# Changing a three-helix minibinder against a bacterial metalloprotease

The target was a predicted metalloprotease from Bacteria, and the sequence used may be only one domain of it. Metalloproteases are enzymes that use a bound metal ion to cut peptide bonds.

Target sequence: MQVRCLKKERNALTVRLELQADYLAGVVARYQKDKGYLDPGDIEEAVSAAWSIGDDTIQKKAQGYVKPESFTHGSSEDRVRWFKKGYEAGDLSDWDTFNRKSI

The site was mostly helical. Its helices offered nonpolar side chains such as Leu13, Leu17, Leu24, Val27 and Val28, small alanines such as Ala21 and Ala25, and acidic or polar groups such as Glu18, Gln20, Gln32 and Asp42. Loops added Asp39, His73, Leu92, Trp95 and Phe98. A binder therefore faced greasy patches interrupted by charge.

The binder was an 85-residue minibinder with three helices.

Starting binder sequence: GKYLYIIIPFMKKISSKDEIPSKIITLGETFLVVGKLFGNKELIKKGLEPFEMLMKKLDEKQKEKAEKMKKKMEKEVKKMEKEEQ

Computed backbone of the complex, before any changes:
Amino acid sequence: MQVRCLKKERNALTVRLELQADYLAGVVARYQKDKGYLDPGDIEEAVSAAWSIGDDTIQKKAQGYVKPESFTHGSSEDRVRWFKKGYEAGDLSDWDTFNRKSI
Amino acid sequence: GKYLYIIIPFMKKISSKDEIPSKIITLGETFLVVGKLFGNKELIKKGLEPFEMLMKKLDEKQKEKAEKMKKKMEKEVKKMEKEEQ
Repeated sequence: MQVRCLKKERNALTVRLELQADYLAGVVARYQKDKGYLDPGDIEEAVSAAWSIGDDTIQKKAQGYVKPESFTHGSSEDRVRWFKKGYEAGDLSDWDTFNRKSI
Repeated sequence: GKYLYIIIPFMKKISSKDEIPSKIITLGETFLVVGKLFGNKELIKKGLEPFEMLMKKLDEKQKEKAEKMKKKMEKEVKKMEKEEQ
């Protein structure tokens, strides 16, 4: 993990960890929906939260351009997509962001 | 809703960690807390899969911390299995 040529692998792994967390958040939100615990606007707020922490969104605000090779959290689009996947599934059937060819 | 108060902080907590071992441990904690909250042992068991896969890549000090979290998750699953009997 100290070798420079491994940084790309660390970043990719870190992104996959973040997207898995987003999927889990979606599963929890679905469980809450099914229990009648959600208020109008709650899912939109969760989507907005996932969007706000995407690397491209942060980089555009900070520097005006995007460097995908530097992503450590994933794009806003990917984070929202994985949240929605968990929400739509409502279970762990598609949880695995690590053993996938692409995310 | 009060349950979004749980979801959003977990997403941000994992994102705030700089090191892979810390993210792994935090993800495990998330599975444990959520599994306990919903009485869902299968959710905790699924969280063990990334621990098994990623622990092989950790150094000895980092493995120690991850192993403690893994044992907490396993203990909770066993507790839930007893309560089903």

All structures and binding effects described here are model predictions, not laboratory findings. The model could not place the starting design reliably on the target, so its contacts are unknown. Each mutant below was compared with the parent, meaning the best design up to that point.

## Methionine in place of Phe38

With methionine in place of Phe38, on the binder's second helix, binding to the target was presumably enhanced. The new Met38 lay against the target's Tyr31, a nonpolar side chain meeting an aromatic one. With no dependable contacts for Phe38, the structures could not show why the replacement helped. The mutant became the parent.

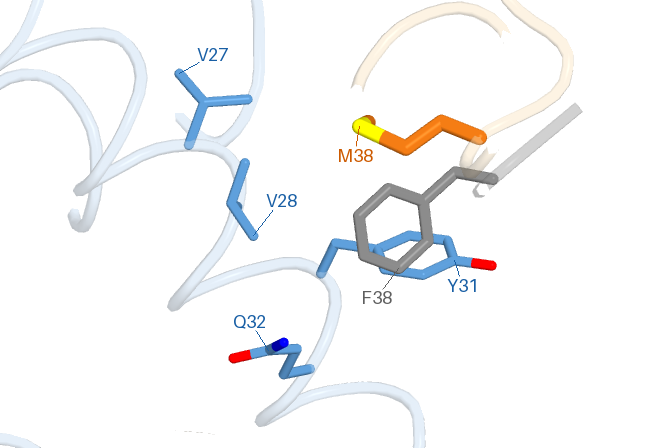
Close-up of methionine in place of Phe38, with the old side chain in gray, the new one in orange and target residues including Val27, Val28, Tyr31 and Gln32 in blue. Only one of the repeated predictions is pictured each time, with dashes for its possible hydrogen bonds; the text goes by what most predictions agree on, which may be fewer bonds.

## Histidine in place of Lys23, with isoleucine in place of Leu54

Histidine in place of Lys23 and isoleucine in place of Leu54, together, were expected to weaken binding. In the parent, the binder's Lys23 on helix 2 touched the target's Thr14 and Leu17 and formed a salt bridge with its Glu18. Leu54, on helix 3, made only light contact with Leu13 and Leu17. The double mutant could not be placed reliably. Histidine is mostly uncharged at neutral pH, so a weaker pairing with Glu18 may have contributed, but the two replacements were not separated here. The parent stood.

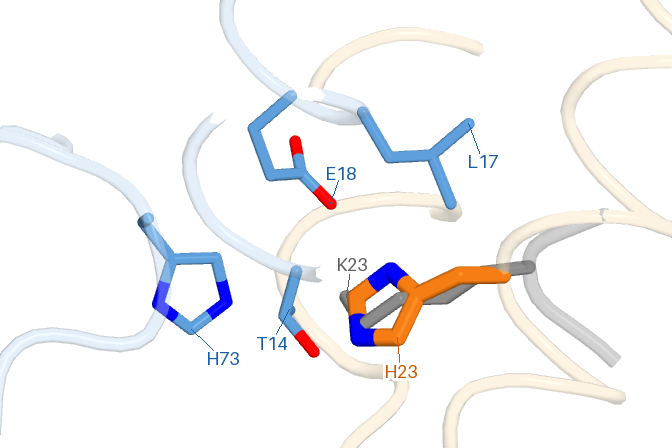
Close-up of histidine in place of Lys23, with the target's Thr14, Leu17, Glu18 and His73.

## Tyrosine in place of Val34, with phenylalanine in place of Met38

Applied to the parent, tyrosine in place of Val34 and phenylalanine in place of Met38 were predicted to be binding-neutral. Both sat on the binder's helix 2. Tyr34 kept the contact with the target's Val28 that Val34 had made, while Phe38 kept Tyr31 and added Val28. Elsewhere, the binder's Ile8 reached the target's Glu45 and its Pro50 reached Leu17. The similar result probably reflected nonpolar contact being preserved at both positions. Neither replacement was carried forward.

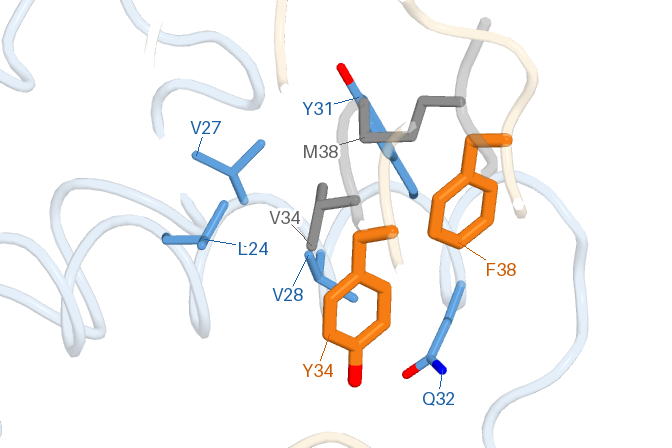
Close-up of phenylalanine in place of Met38 and tyrosine in place of Val34, with the target's Leu24, Val27, Val28, Tyr31 and Gln32.

## Isoleucine in place of Leu54, with arginine in place of Lys57

With isoleucine in place of Leu54 and arginine in place of Lys57, both on the binder's helix 3, binding was presumably maintained. Ile54 still grazed the target's Leu13 but lost Leu17. Lys57 had made no steady contact, whereas Arg57 lightly touched Leu13. These were conservative changes at the margin of the interface: one nonpolar residue for another, one positive charge for another. Because Ile54 was tolerated here, the earlier loss with His23 more likely came from the histidine. The parent was unchanged.

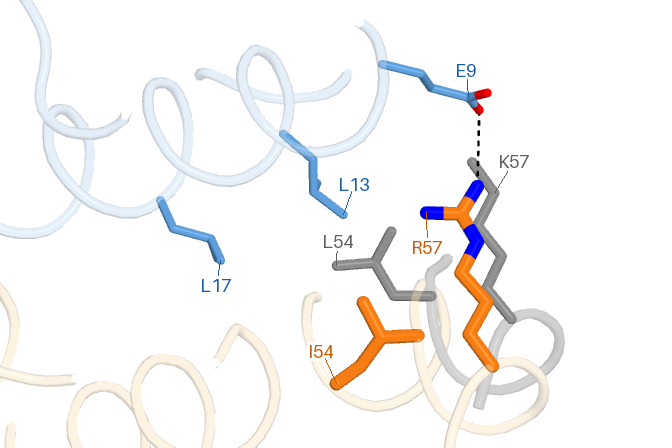
Close-up of isoleucine in place of Leu54 and arginine in place of Lys57, with the target's Glu9, Leu13 and Leu17.

## Methionine in place of Phe31

Methionine in place of Phe31, on the binder's helix 2, was expected to leave binding as it was. Both side chains rested on the target's Leu24, so one nonpolar contact simply stood in for another. Around it, the binder's Ile8 gained Glu45, Phe10 gained Ala21 and Lys23 touched Glu18, while Ile20 lost Leu13. The replacement was not kept.

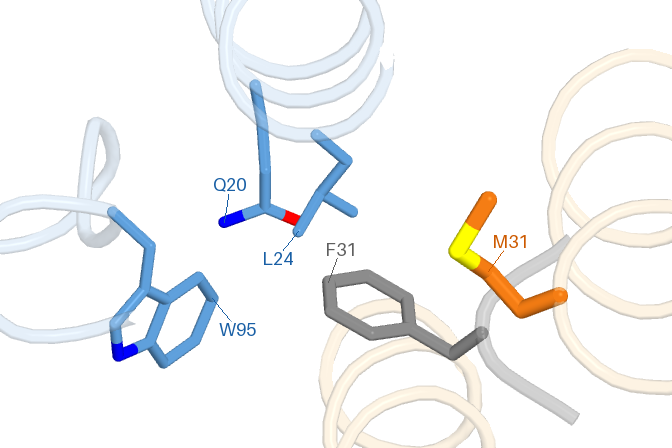
Close-up of methionine in place of Phe31, with the target's Gln20, Leu24 and Trp95.

## Valine in place of Ile7

Applied to the parent, valine in place of Ile7 was predicted to be binding-neutral. Ile7, on the binder's first helix, had touched the target's Ala25, Val28, Ala29 and Gln32. The smaller Val7 kept only Ala25 and Val28. Those two nonpolar contacts may have been the ones that mattered most. The parent kept its isoleucine.

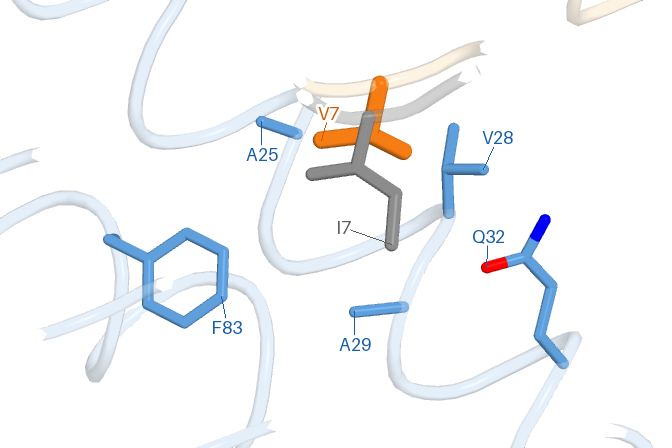
Close-up of valine in place of Ile7, with the target's Ala25, Val28, Ala29, Gln32 and Phe83.

## Proline in place of Tyr3, with tryptophan in place of Phe31

With proline in place of Tyr3 and tryptophan in place of Phe31, binding to the target was presumably enhanced. On the binder's helix 1, Tyr3 had touched the target's Gln32 and Tyr37; Pro3 kept only Gln32. On helix 2, Phe31 had met Leu24 alone, whereas Trp31 met Gln20, Leu24 and Leu92 and hydrogen-bonded to Gln20. The larger aromatic surface of tryptophan, with its ability to hydrogen-bond, could account for the gain, though the pair was tested together.

There were side effects. The binder's Lys57 gained Leu13, Ile8 lost Ala49, and the backbone of Ser15 lost a hydrogen bond to His73. Both replacements entered the parent.

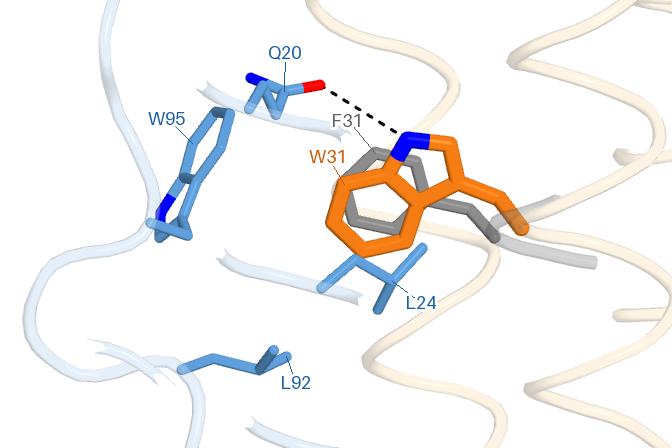
Close-up of tryptophan in place of Phe31, with the target's Gln20, Leu24, Leu92 and Trp95.

## Glutamate in place of Ile20, with isoleucine in place of Leu27

Glutamate in place of Ile20 and isoleucine in place of Leu27, both on the binder's helix 2, were expected to weaken binding. In the parent, Ile20 lay against the target's Arg10, and Leu27 against Leu17 and Ala21. The double mutant had no reliable placement, so its new contacts could not be read. Glutamate put a charge where a nonpolar side chain had been, which may have hurt, but the effects of the two replacements remained entangled. The parent stayed as it was.

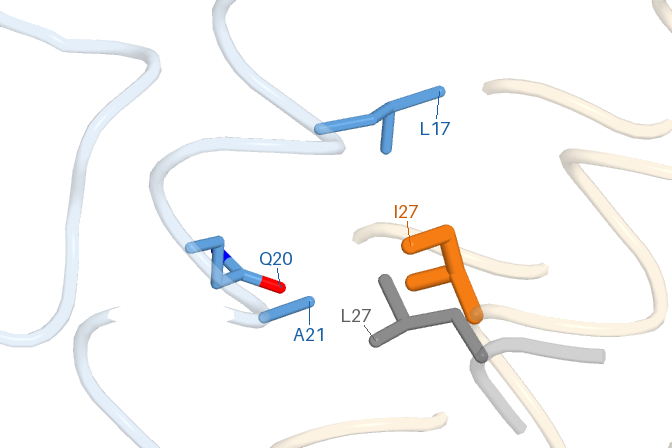
Close-up of isoleucine in place of Leu27, with the target's Leu17, Gln20 and Ala21.

## Leucine in place of Ile14

Applied to the parent, leucine in place of Ile14 was predicted to favor binding. This residue sat on the binder's helix 1, and both versions touched the target's Glu18. The only other listed difference was a loss, between the binder's Glu49 and the target's Trp95. The contacts therefore did not explain the improvement. Leu14 was carried forward.

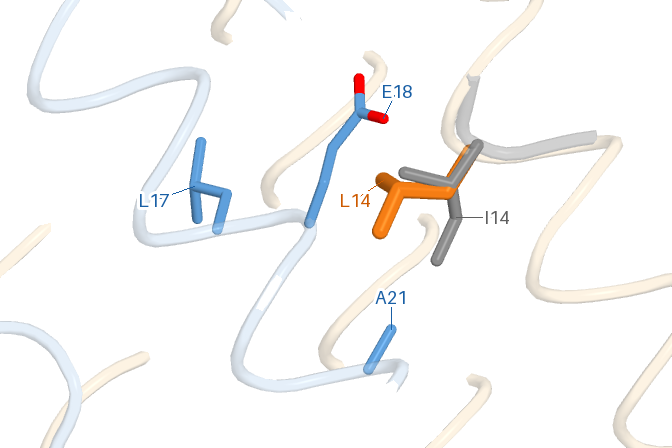
Close-up of leucine in place of Ile14, with the target's Leu17, Glu18 and Ala21.

## Serine in place of Pro50

With serine in place of Pro50, on the binder's helix 3, binding to the target was presumably enhanced by a large margin. Pro50 had touched the target's Trp95 and Phe98, while Ser50 touched only Trp95. The binder's Met53 also lost its contact with Phe98. Fewer contacts accompanied a much better prediction, so the reason was not visible at the interface. Ser50 joined the parent.

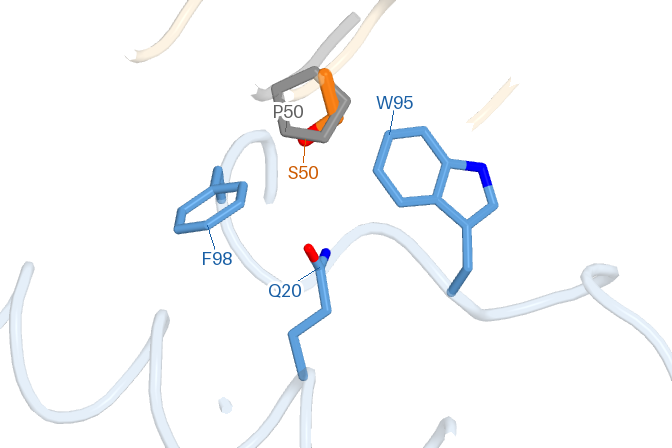
Close-up of serine in place of Pro50, with the target's Gln20, Trp95 and Phe98.

## Histidine in place of Met38

Histidine in place of Met38 was expected to weaken binding. The binder's Met38 had rested on the target's Val27, Val28 and Tyr31. His38 kept Val28 and Tyr31, lost Val27, and both touched and hydrogen-bonded to Gln32. Elsewhere, the binder's Leu43 gained Tyr31, Glu49 gained Trp95 and Ser50 hydrogen-bonded to Gln20, but Trp31 lost Trp95. A polar ring was probably a poorer match for this largely nonpolar patch, even with the added hydrogen bond. Met38 remained in the parent.

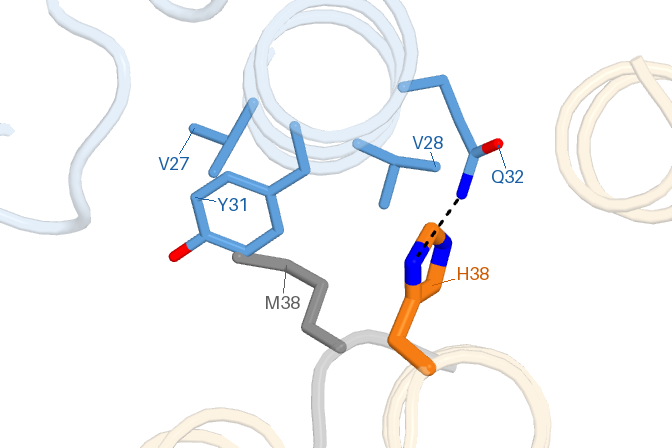
Close-up of histidine in place of Met38, with the target's Val27, Val28, Tyr31 and Gln32.

## Glutamate in place of Met11, with phenylalanine in place of Leu27

Applied to the parent, glutamate in place of Met11 and phenylalanine in place of Leu27 were predicted to disfavor binding strongly. On the binder's helix 1, Met11 had touched the target's Ala25 and Ala50. On helix 2, Leu27 had touched Leu17, Gln20 and Ala21. The double mutant lost its reliable placement. A charged glutamate was likely ill suited to a spot beside two alanines, but the larger phenylalanine could also have contributed. Neither was kept.

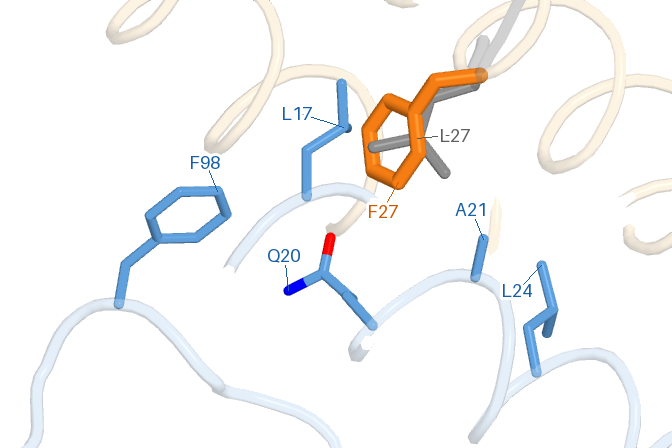
Close-up of phenylalanine in place of Leu27, with the target's Leu17, Gln20, Ala21, Leu24 and Phe98.

## Lysine in place of Leu4

With lysine in place of Leu4, on the binder's helix 1, binding was presumably maintained. Leu4 had touched the target's Ala29, Leu38 and Asp42. Lys4 kept only Asp42, but formed a salt bridge with it. The binder's Pro3 also gained contact with Tyr37 and a backbone hydrogen bond to Gln32, and Ile7 gained Ala29. The new charge pairing may have offset the lost nonpolar contact. The parent retained Leu4.

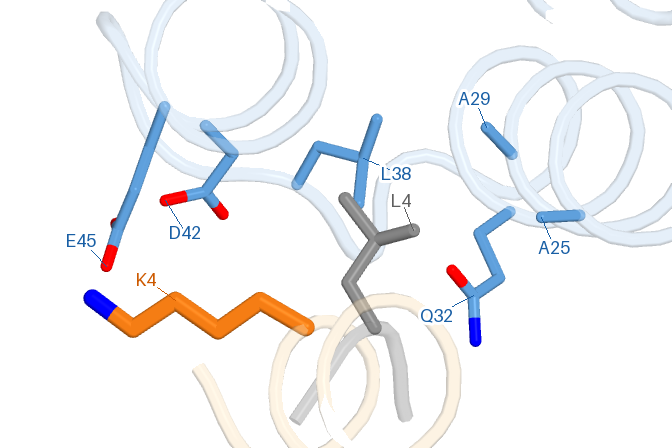
Close-up of lysine in place of Leu4, with the target's Ala25, Ala29, Gln32, Leu38, Asp42 and Glu45.

## Glutamine in place of Trp31

Glutamine in place of Trp31 was expected to weaken binding severely. In the parent, the binder's Trp31 hydrogen-bonded to the target's Gln20 and lay against Gln20, Leu24, Leu92 and Trp95. Gln31 kept the hydrogen bond but none of that packing, and the binder's Leu27 lost Leu17. The hydrogen bond alone was evidently not enough in the model; the broad aromatic surface probably mattered more. Trp31 stayed.

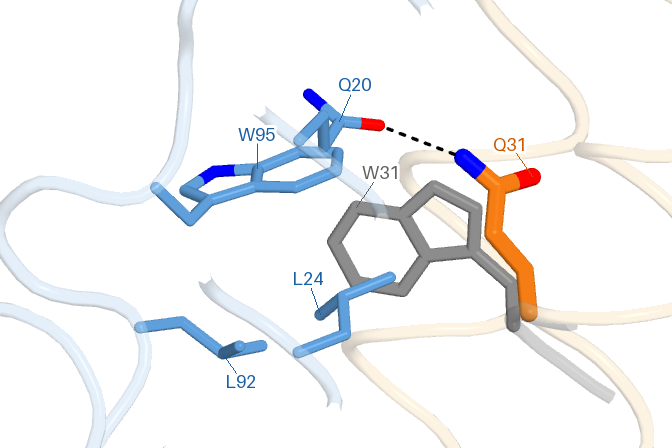
Close-up of glutamine in place of Trp31, with the target's Gln20, Leu24, Leu92 and Trp95.

## Arginine in place of Trp31

Applied to the parent, arginine in place of Trp31 was predicted to disfavor binding. Arg31 kept the hydrogen bond to the target's Gln20 and the contact with Trp95, but lost Leu24 and Leu92. The binder's Leu54 also lost Leu17. A long, charged side chain was probably a poor substitute for an aromatic one beside those leucines. The parent again kept Trp31.

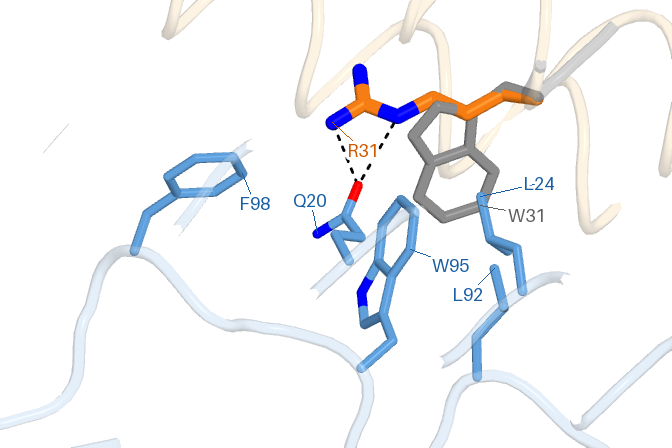
Close-up of arginine in place of Trp31, with the target's Gln20, Leu24, Leu92, Trp95 and Phe98.

## Leucine in place of Gly1

With leucine in place of Gly1, in the loop at the binder's start, binding to the target was presumably reduced. The backbone of Gly1 had hydrogen-bonded to the target's Asp39; Leu1 made no steady contact. The binder's Lys2 gained a salt bridge with Asp42, and Tyr5 touched and hydrogen-bonded to the same residue, while Met38 lost Val27. A bulky nonpolar side chain without a partner may have been unfavorable here. Gly1 was retained.

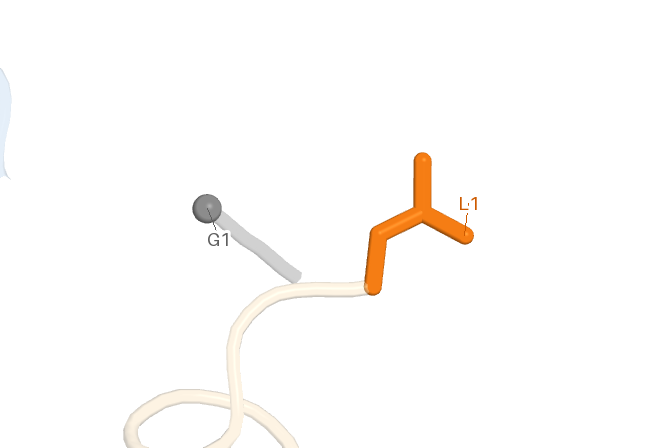
Close-up of leucine in place of Gly1, with the old binder laid onto the new pose and no target residue close enough to be drawn.

## Tyrosine in place of Ser15, with phenylalanine in place of Ile24

Tyrosine in place of Ser15 and phenylalanine in place of Ile24 were expected to weaken binding severely. On the binder's helix 1, Ser15 had hydrogen-bonded to the target's Glu18 and Arg79. Tyr15 instead touched Ile53, Ile58 and His73, with a backbone hydrogen bond to His73. On helix 2, Phe24 still met Leu17, as Ile24 had. Losing the small serine's polar contacts may have been costly, but the pair was not separated. The parent was unchanged.

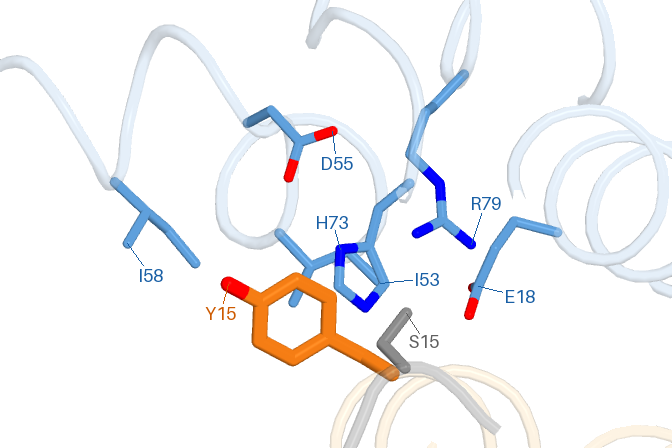
Close-up of tyrosine in place of Ser15, with the target's Glu18, Ile53, Asp55, Ile58, His73 and Arg79.

## Methionine in place of Lys46

Applied to the parent, methionine in place of Lys46 was predicted to disfavor binding strongly. Both side chains, on the binder's helix 3, touched the target's Leu92 and Trp95, and the binder's Met53 even gained Phe98. The replacement removed a positive charge, yet no listed contact showed what that charge had been doing. The large loss was therefore unexplained. Lys46 stayed.

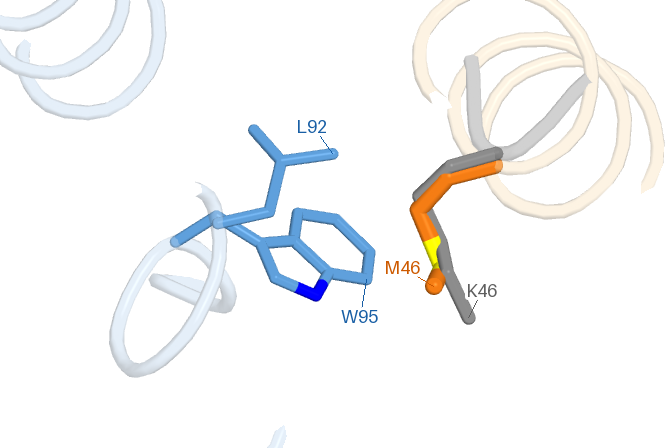
Close-up of methionine in place of Lys46, with the target's Leu92 and Trp95.

## Serine in place of Gly1, with valine in place of Met11

With serine in place of Gly1 and valine in place of Met11, binding to the target was presumably enhanced. Ser1 made no steady contact, so the backbone hydrogen bond to the target's Asp39 was lost, as it had been with Leu1. On the binder's helix 1, Val11 touched Ala21 rather than Ala25 and Ala50. The binder's Lys2 gained Gln32 and a salt bridge with Asp42, and Leu4 gained Ala46. That salt bridge had also appeared in the weaker Leu1 mutant, so it could not explain the gain alone. Both replacements were carried forward, with their separate effects unknown.

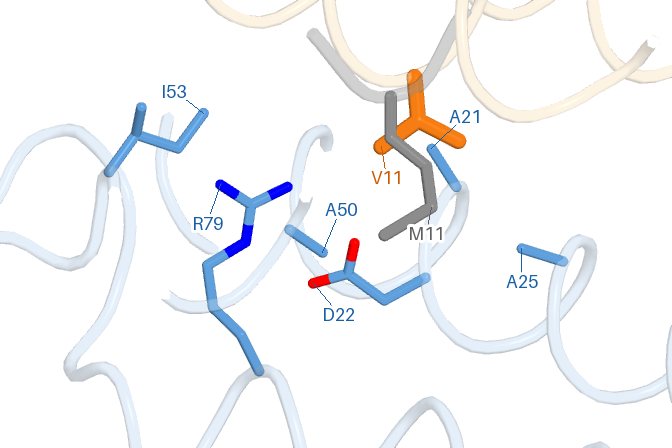
Close-up of valine in place of Met11, with the target's Ala21, Asp22, Ala25, Ala50, Ile53 and Arg79.

## The final design

This last mutant was the best overall, and was predicted to bind far better than the starting design. It combined Ser1, Pro3, Val11, Leu14, Trp31, Met38 and Ser50, and the model placed it on the target with confidence.

Final binder sequence: SKPLYIIIPFVKKLSSKDEIPSKIITLGETWLVVGKLMGNKELIKKGLESFEMLMKKLDEKQKEKAEKMKKKMEKEVKKMEKEEQ

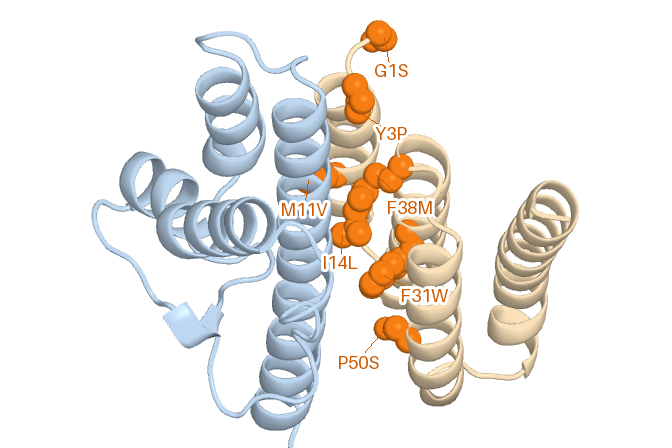
The whole final complex, with the target in pale blue, the binder in pale orange, and the side chains that differ from the start shown as orange spheres.

## What this target wants from a binder

The predictions most clearly favored a large aromatic side chain at binder position 31, against the target's Gln20, Leu24, Leu92 and Trp95. Tryptophan arrived alongside Pro3, but removing it alone was harmful with either glutamine or arginine. Phenylalanine and methionine had been equivalent there in an earlier parent.

Position 38 favored a nonpolar side chain facing Val27, Val28 and Tyr31. Methionine served well, phenylalanine was tolerated alongside Tyr34, and histidine was worse. Along helix 1, position 7 accepted valine or isoleucine against Ala25 and Val28, and position 4 accepted leucine or a lysine paired with Asp42.

Charge mattered too. Lys46 was best left in place, although its contacts did not say why. Lys23, facing Glu18, also looked worth keeping, since its histidine mutant failed while the accompanying Ile54 was later tolerated. Leucine at position 14 and serine at position 50 were favored for reasons the contacts did not reveal.

Some cautions rest on paired replacements and are weaker. Glutamate at positions 11 and 20 was best avoided, as was tyrosine at position 15, where serine could hydrogen-bond to Glu18. Leu27, set against Leu17, Gln20 and Ala21, was safest unchanged, though its replacements were never tested alone. At position 1, leucine was unfavorable, while serine was acceptable together with Val11.

Overall, the predictions favored a broad aromatic anchor, nonpolar side chains over the target's greasy helical patches, and lysines retained at positions 23 and 46. Contact lists alone were an incomplete guide, because some of the largest predicted changes left them nearly the same or even shorter.